The target is a bacterial DUF465 domain-containing protein, and the sequence here may be just one domain of it. Its site is a mostly helical surface where hydrophobic side chains lie among arginines and glutamates.

Target sequence: MSIRMLARDLYRLEKEVEELEKELNRAPLEQRPELKDRLRKLKADRNKLRRALEGSKEPPAYRQPR

The binder is a nanobody (VHH) that starts as: EVQLVESGGGLVQPGGSLTLSCAASGFTVSDGLMAWYRQAPGKKRELVAGILPSGRTVYDDSVKGRFTISRDNAKNSVYLQMNSLRAEDTAVYYCARINPDSDDEDDDVWGQGTLVTVSS

Predicted starting complex, target first:
Amino acid sequence: MSIRMLARDLYRLEKEVEELEKELNRAPLEQRPELKDRLRKLKADRNKLRRALEGSKEPPAYRQPR
Amino acid sequence: EVQLVESGGGLVQPGGSLTLSCAASGFTVSDGLMAWYRQAPGKKRELVAGILPSGRTVYDDSVKGRFTISRDNAKNSVYLQMNSLRAEDTAVYYCARINPDSDDEDDDVWGQGTLVTVSS
């Protein structure tokens, strides 16, 4: 997956998280548990993409130096 | 109208440093997916670095640890700090706002480009 594609996907996910947070803040009490669960799942997906884009110290050492 | 204007390119020795600047008008850079691309002669244009509205950055493997993308929201500008330059970094560098809804780079907003030459 190209870094352009990953960056675009992360951009869209971060926007979706933001919009869902706004929806949760205005939601009736009875809808909030479902919205919170959706938000948790969406944030998990966002966090996965953040790791992929940064190539940071994620547990899989995908590329061993030596 | 949306416009991106790059500056700061020039001739530099291997191992040297340059800072590229990209001044934006017609939109707020902190709302966009901003990026630096480069195109060497006879090669495809490639994404070098990007910065998201959140401030998160992304880099091509070939420049990680050497290049840093940054943003100054007060100046509505994006920068590329290039260190440890190599001959292979010689290219025209472009500032862009990536259209998040299109795979076609022709739908992105592009600056005119600034030439970086690393002599060896």
């Amino acid at each position: 997956m190209s870094i352009r594609m990953l960056a675009r996907d992360l951009y869209r996910l971060e926007k979706e998280v933001e919009e869902l947070e706004k929806e949760l803040n205005r939601a009736p009490l009875e809808q909030r548990p479902e919205l919170k669960d959706r938000l948790r799942k969406l944030k998990a997906d966002r966090n996965k993409l953040r790791r992929a884009l940064e190539g940071s110290k994620e547990p899989p050492a995908y590329r061993q130096p030596r | 109208e949306v416009q991106l204007v790059e500056s700061g390119g020039g001739l530099v020795q291997p191992g040297g440093s340059l800072t590229l600047s990209c001044a934006a008008s017609g939109f707020t850079v902190s709302d966009g997916l901003m990026a630096w691309y480069r195109q060497a002669p006879g090669k495809k244009r490639e994404l070098v670095a990007g910065i998201l509205p959140s401030g998160r950055t992304v880099y091509d493997d070939s420049v990680k640890g050497r290049f840093t993308i940054s943003r100054d929201n007060a100046k509505n500008s994006v920068y590329l700090q290039m260190n440890s330059l190599r001959a292979e970094d010689t290219a025209v560098y472009y500032c862009a706002r990536i259209n998040p809804d299109s795979d076609d780079e022709d739908d992105d907003v592009w600056g005119q480009g600034t030439l970086v030459t690393v002599s060896s």

Residues are numbered sequentially along each chain, not by an antibody scheme. All structures and binding effects here are computed rather than measured, and they may be mistaken.

At the start, the binder's CDR1 loop meets target A7, R8 and Y11. CDR2 reaches from target I3, L10, Y11 and E14 to R50, L53 and E54, while CDR3 gathers around target R4, R8 and R12. Every swap is in the binder, and each variant is built on and compared with the working design, the best one so far.

Would L52V+D101Y likely compromise the binder's hold on the target?

Result: Unlikely; the hold is predicted to tighten, and both swaps are kept. In CDR2, the smaller V52 still lies against target L10 and Y11. In CDR3, D101 only grazes target R8 and R12, whereas Y101 rests on target Y11 and R12. A ring suits such aromatic and arginine neighbours, but this pair of swaps cannot show which deserves the credit.

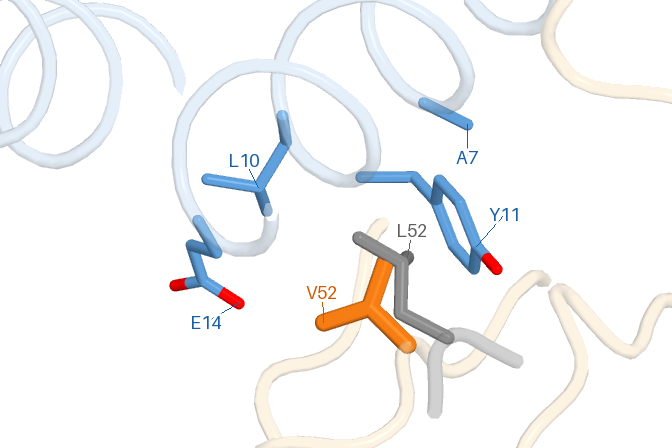
L52V is shown with the old side chain in gray, the new one in orange, and target A7, L10, Y11 and E14 in blue. Only one of the repeated predictions is pictured each time, with dashes for its possible hydrogen bonds; the text follows the consensus of the predictions, so the two can differ.

Which word fits the V58F variant's predicted binding: stronger or weaker?

Result: Neither; about equal, so V58 stays. In CDR2, valine touches target L53, and phenylalanine also reaches I3 and A7. However, binder Y37 loses its hydrogen bond to target R4 and binder V52 leaves target Y11, which may cancel the gain.

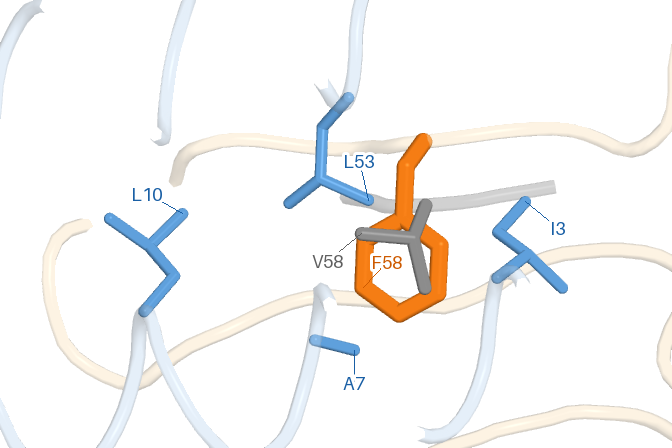
V58F is shown with target I3, A7, L10 and L53.

Is the L33R+D108Y variant expected to outperform the working design at binding?

Result: No, it underperforms by a wide margin and is dropped. L33 in CDR1 sits against target A7, R8 and Y11, and D108 in CDR3 forms a salt bridge with target R4. The variant cannot be placed reliably, so its contacts are unknown. Adding positive charge and removing negative charge near arginines is plausibly costly, though the effects are not separated.

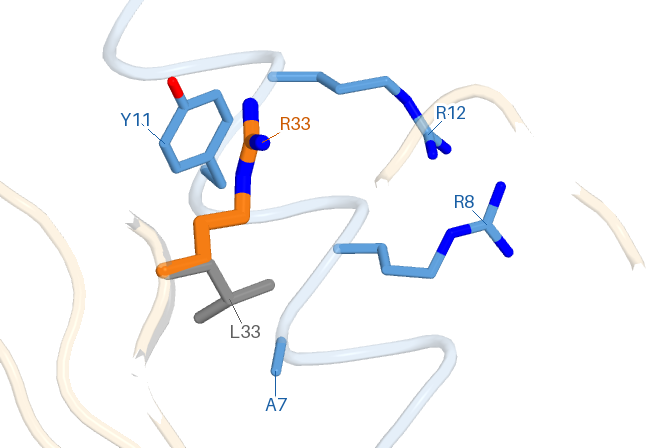
L33R is laid onto the earlier design's pose, with target A7, R8, Y11 and R12.

What is your verdict on R56F: a help, a hindrance, or neither for predicted binding?

Result: A help, and F56 joins the working design. R56 in CDR2 forms a salt bridge with target E54 but presses against the like charge of target R50. F56 gives up the bridge and lies across target L10, R50, L53 and E54. The ring probably relieves repulsion while covering the leucines and the carbon stems of the charged residues. The gain comes despite binder L47 parting from target I3, and binder V52 from target Y11.

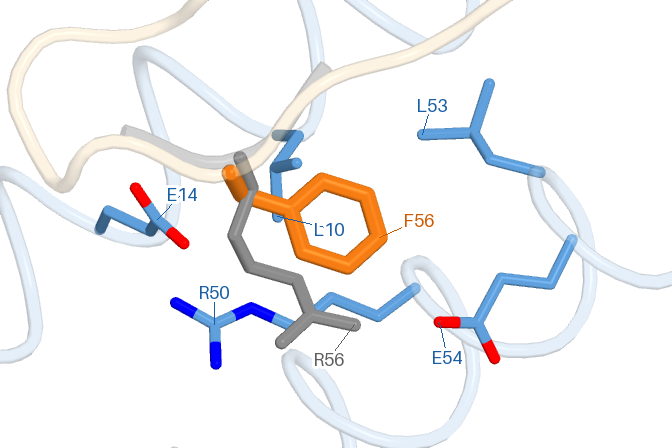
R56F is shown with target L10, E14, R50, L53 and E54.

With S102Q, is modelled binding tightened or loosened?

Result: Seemingly neither, and S102 stays. Both residues hydrogen-bond from CDR3 to target R4 and R8 through the backbone, which may be why the side chain makes little difference.

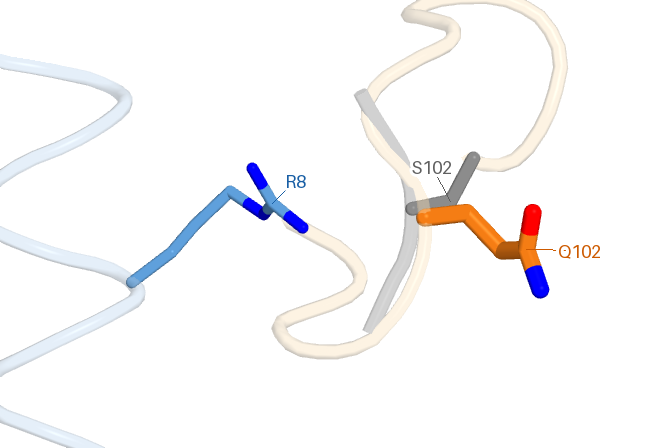
S102Q is shown beside target R8.

Would S102Y likely compromise the binder's hold?

Result: Unlikely; the predicted hold stays about the same, and the swap is not adopted. Y102 loses serine's backbone hydrogen bonds and merely brushes target R4 and R8, while binder I98 and E105 come away from R4. Binder D103 may compensate, trading its backbone bond to target R4 for a salt bridge and settling against R8.

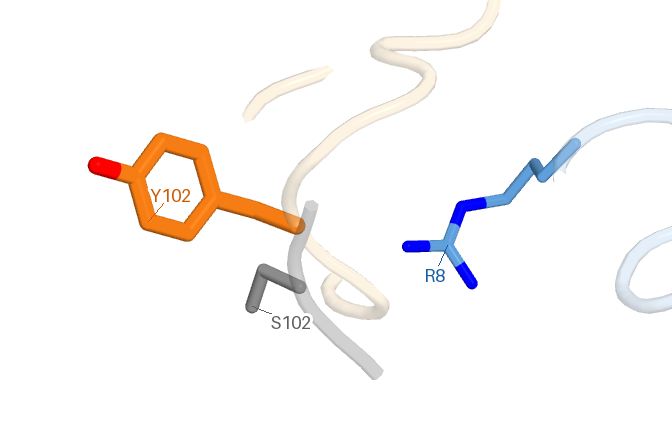
S102Y is shown beside target R8.

Pick the word for the Y59L+S102R variant's computed binding: stronger or weaker?

Result: Neither; about equal, so the working design stands. Binder position 59 in CDR2 hardly reaches target I3 with either side chain. R102 keeps the backbone bond to target R4 but not the one to R8. Binder D103 again switches from a backbone bond to a salt bridge with target R4, and binder I98 loses touch with that arginine. This stretch of CDR3 appears able to rearrange at little cost.

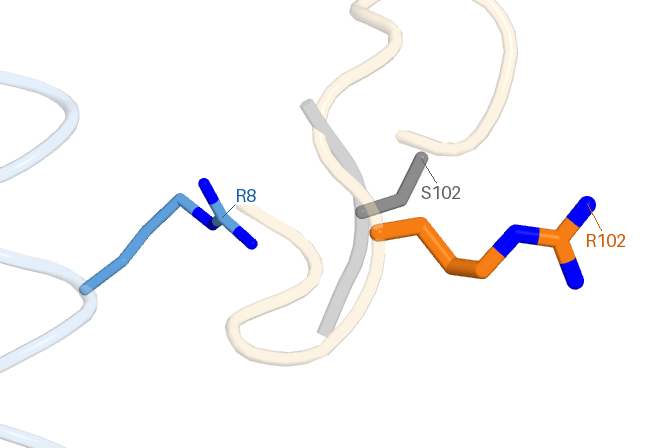
S102R is shown beside target R8.

Does the N99Y variant outperform the working design in predicted binding?

Result: No, it falls far short, and N99 stays. This CDR3 asparagine makes a backbone hydrogen bond to target R8, and the tyrosine variant yields no trustworthy model of the complex. A backbone contact alone does not explain so large a loss; perhaps asparagine helps shape the loop.

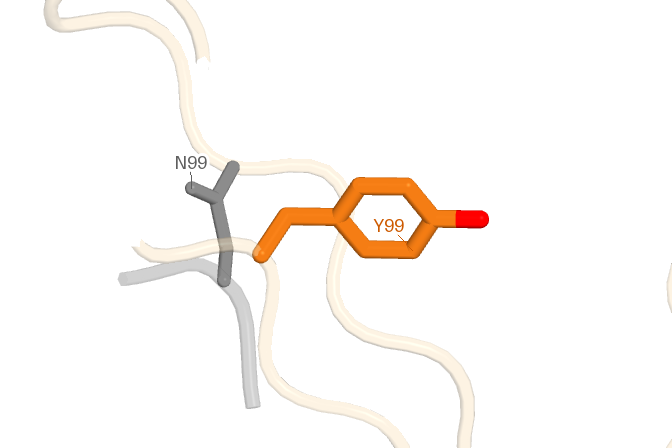
N99Y is laid onto the earlier design's pose, with no target residue near enough to draw.

Now that the working design carries F56, is V58F a help, a hindrance, or neither?

Result: A help to predicted binding, and F58 is kept. Here V58 touches target I3 and L53; the ring keeps both and adds A7, while binder L47 regains target I3. The losses seen with the earlier V58F do not recur. Since R56F is the only sequence difference between the two backgrounds, the rings may cooperate in covering this hydrophobic patch.

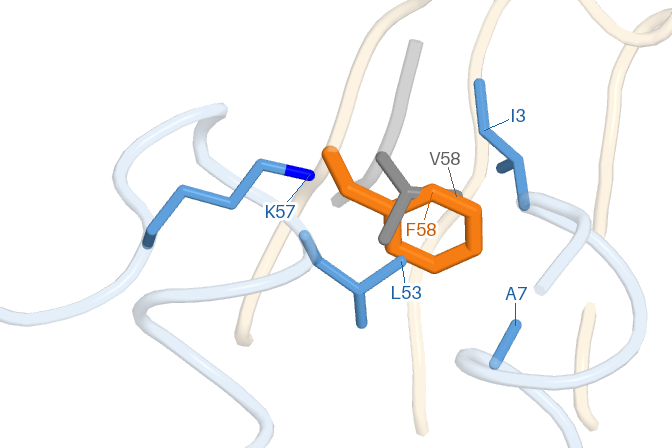
V58F is shown with target I3, A7, L53 and K57.

With L33F+F58M, is binding to the target tightened or loosened?

Result: Greatly loosened, by the look of the prediction, so neither swap is kept. F33 still meets target A7, R8 and Y11, and M58 still meets target I3, A7 and L53. Yet binder N99 and P100 lose their backbone bonds to target R8 and binder V52 leaves target L10, although binder Y37 gains a hydrogen bond to target R4. The bulkier F33 may disturb CDR3's grip, but F58M could share the blame.

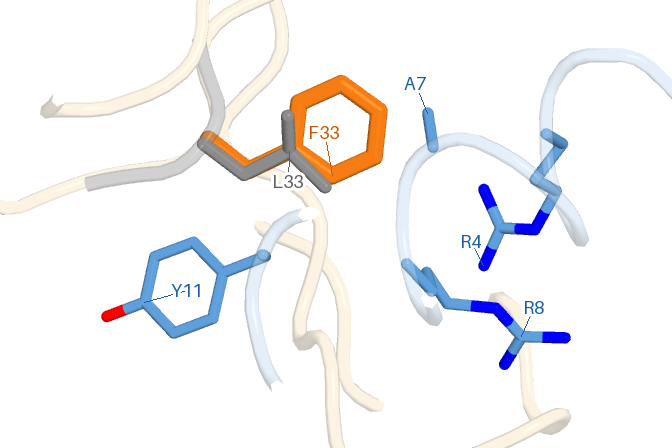
L33F is shown with target R4, A7, R8 and Y11.

Would D31N+I98W likely compromise the hold on the target?

Result: Yes, the hold is expected to weaken, and the variant is set aside. N31 in CDR1 preserves aspartate's backbone bond to target Y11. In CDR3, I98 lies against target R4 and R8, whereas W98 meets R4 and A7. Binder N99 and S102 lose their backbone bonds to target R8, and binder L47 leaves target R4. Crowding by tryptophan seems the likelier cause, though it is not tested alone.

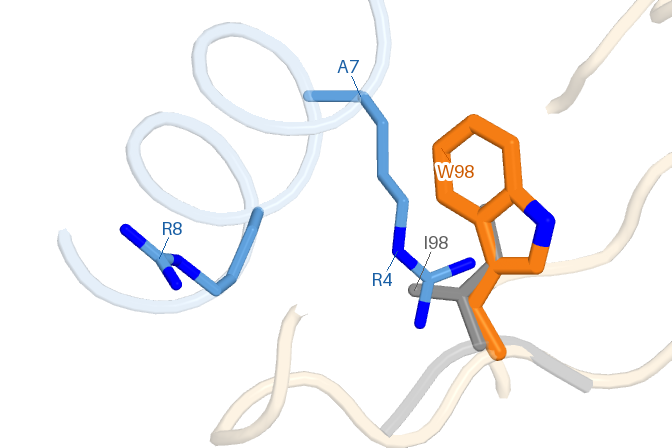
I98W is shown with target R4, A7 and R8.

Which word describes the F56G variant's modelled binding: stronger or weaker?

Result: Weaker, so F56 stays. Glycine has no side chain to cover target L10, R50, L53 and E54, and makes no lasting contact. Binder S54 also loses a hydrogen bond to target R50. Because glycine is uncharged too, this suggests that the ring's packing matters beyond any relief of repulsion.

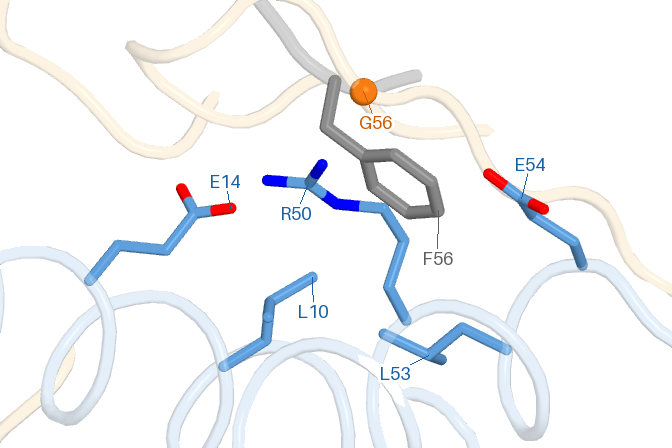
F56G is shown with target L10, E14, R50, L53 and E54.

Is the P100Y+D104W variant predicted to outperform the working design at binding?

Result: No, it underperforms severely and is discarded. In CDR3, P100 rests on target Y11 and makes backbone bonds to target R8 and R12, while D104 only skims target R4. No dependable placement emerges for the variant. Proline's rigidity may hold the backbone in position, but trading an acid for a bulky tryptophan could also hurt.

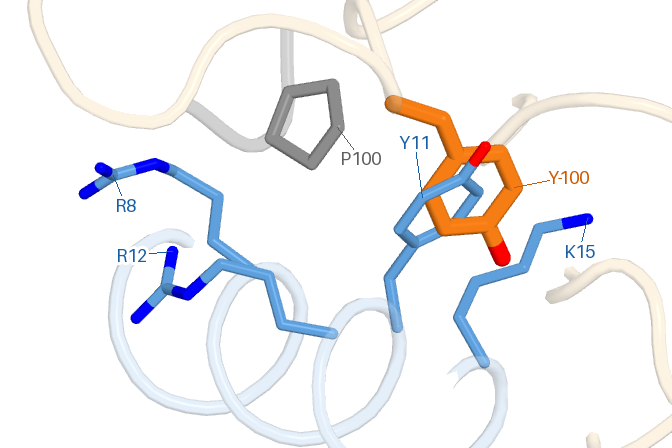
P100Y is laid onto the earlier design's pose, with target R8, Y11, R12 and K15.

How would you judge L33V: a help, a hindrance, or neither for computed binding?

Result: A hindrance, and L33 stays. Leucine spans target A7, R8 and Y11, but the shorter valine reaches only Y11. Binder D31 loses its backbone bond to that tyrosine, and binder L47 and I98 lose contact with target R4 and R8, respectively. Valine seems too small to keep this region seated.

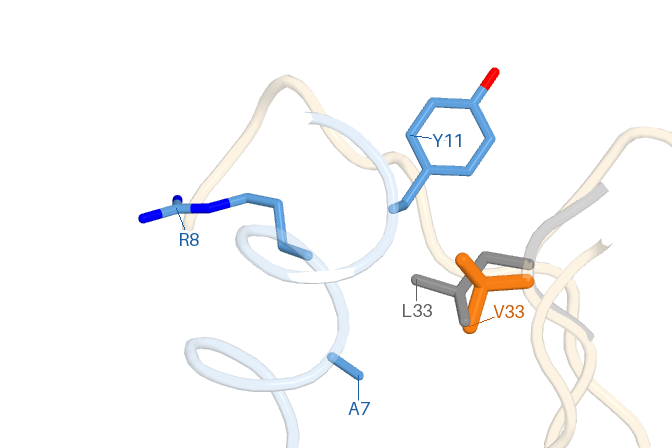
L33V is shown with target A7, R8 and Y11.

With L33Y, is predicted binding tightened or loosened?

Result: Sharply loosened, by the look of it, so L33 stays again. The modelled complex is too uncertain to show what replaces leucine's contacts with target A7, R8 and Y11. Tyrosine is probably too large or too polar for the space. Together with L33V, this points to a close fit around leucine.

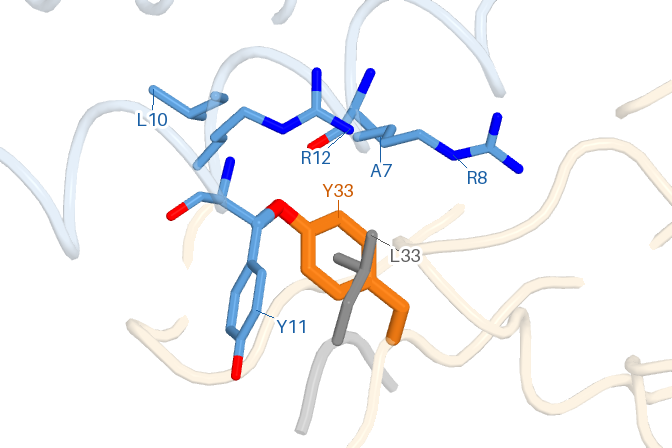
L33Y is laid onto the earlier design's pose, with target A7, R8, L10, Y11 and R12.

Would Y101D, which restores the starting residue, likely compromise the hold?

Result: Unlikely; the predicted hold stays about the same, and the working design keeps Y101. Aspartate gives up the ring's contacts with target Y11 and R12 and only grazes R8 and R12, while binder N99 loses its backbone bond to target R8. Attraction to the nearby arginines may offset this. The tie hints that L52V contributed to the first gain, but that swap is never isolated and the background has since changed.

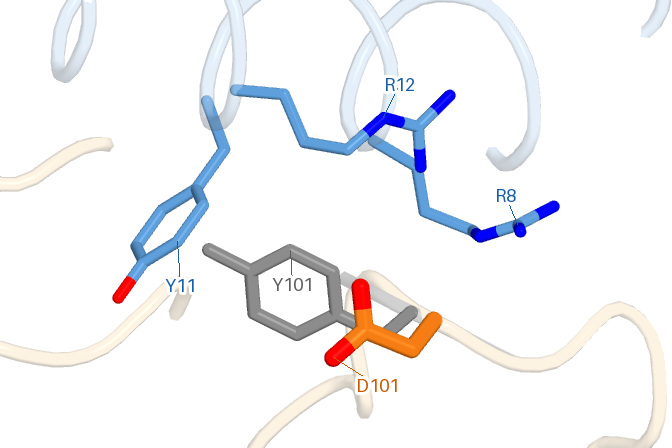
Y101D is shown with target R8, Y11 and R12.

The best design overall carries L52V+R56F+V58F+D101Y. Its interface is modelled with confidence, and it is predicted to bind far better than the start.

Final sequence: EVQLVESGGGLVQPGGSLTLSCAASGFTVSDGLMAWYRQAPGKKRELVAGIVPSGFTFYDDSVKGRFTISRDNAKNSVYLQMNSLRAEDTAVYYCARINPYSDDEDDDVWGQGTLVTVSS

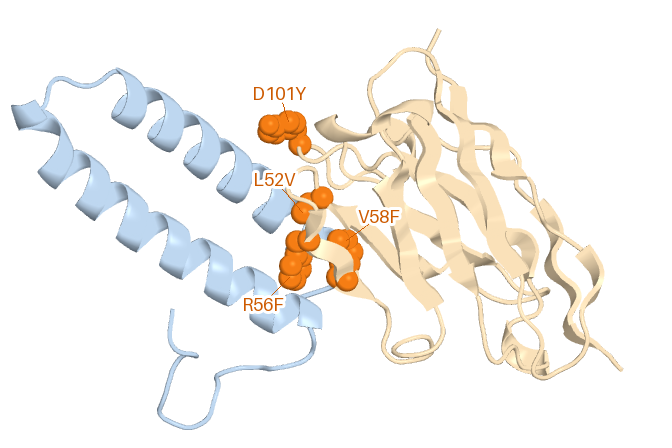
The whole final complex is shown with the target in pale blue, the binder in pale orange, and side chains that differ from the start as orange spheres.

For this target, the predictions favor hydrophobic cover from CDR2. Binder F56 lies over target L10 and L53 and does better than either arginine or glycine. With it in place, binder F58 extends the cover across target I3 and A7. Valine suffices at binder position 52, and binder S54 supplies hydrogen bonds to target E14 and R50.

Around target R4, R8, Y11 and R12, the predictions favor preserving a close fit. That means leucine at binder position 33, an intact I98, N99 and P100 segment in CDR3, and the binder's acidic D103 and D108 paired with target R8 and R4. Binder positions 101 and 102 tolerate the alternatives tried. The clearest things to avoid are shrinking L33 or replacing it with tyrosine, putting tyrosine at N99, and stripping the ring from F56. The paired swaps also caution, less directly, against extra bulk at binder positions 98 and 100 and against making the binder more positive at positions 33 and 108, which face the target's arginines.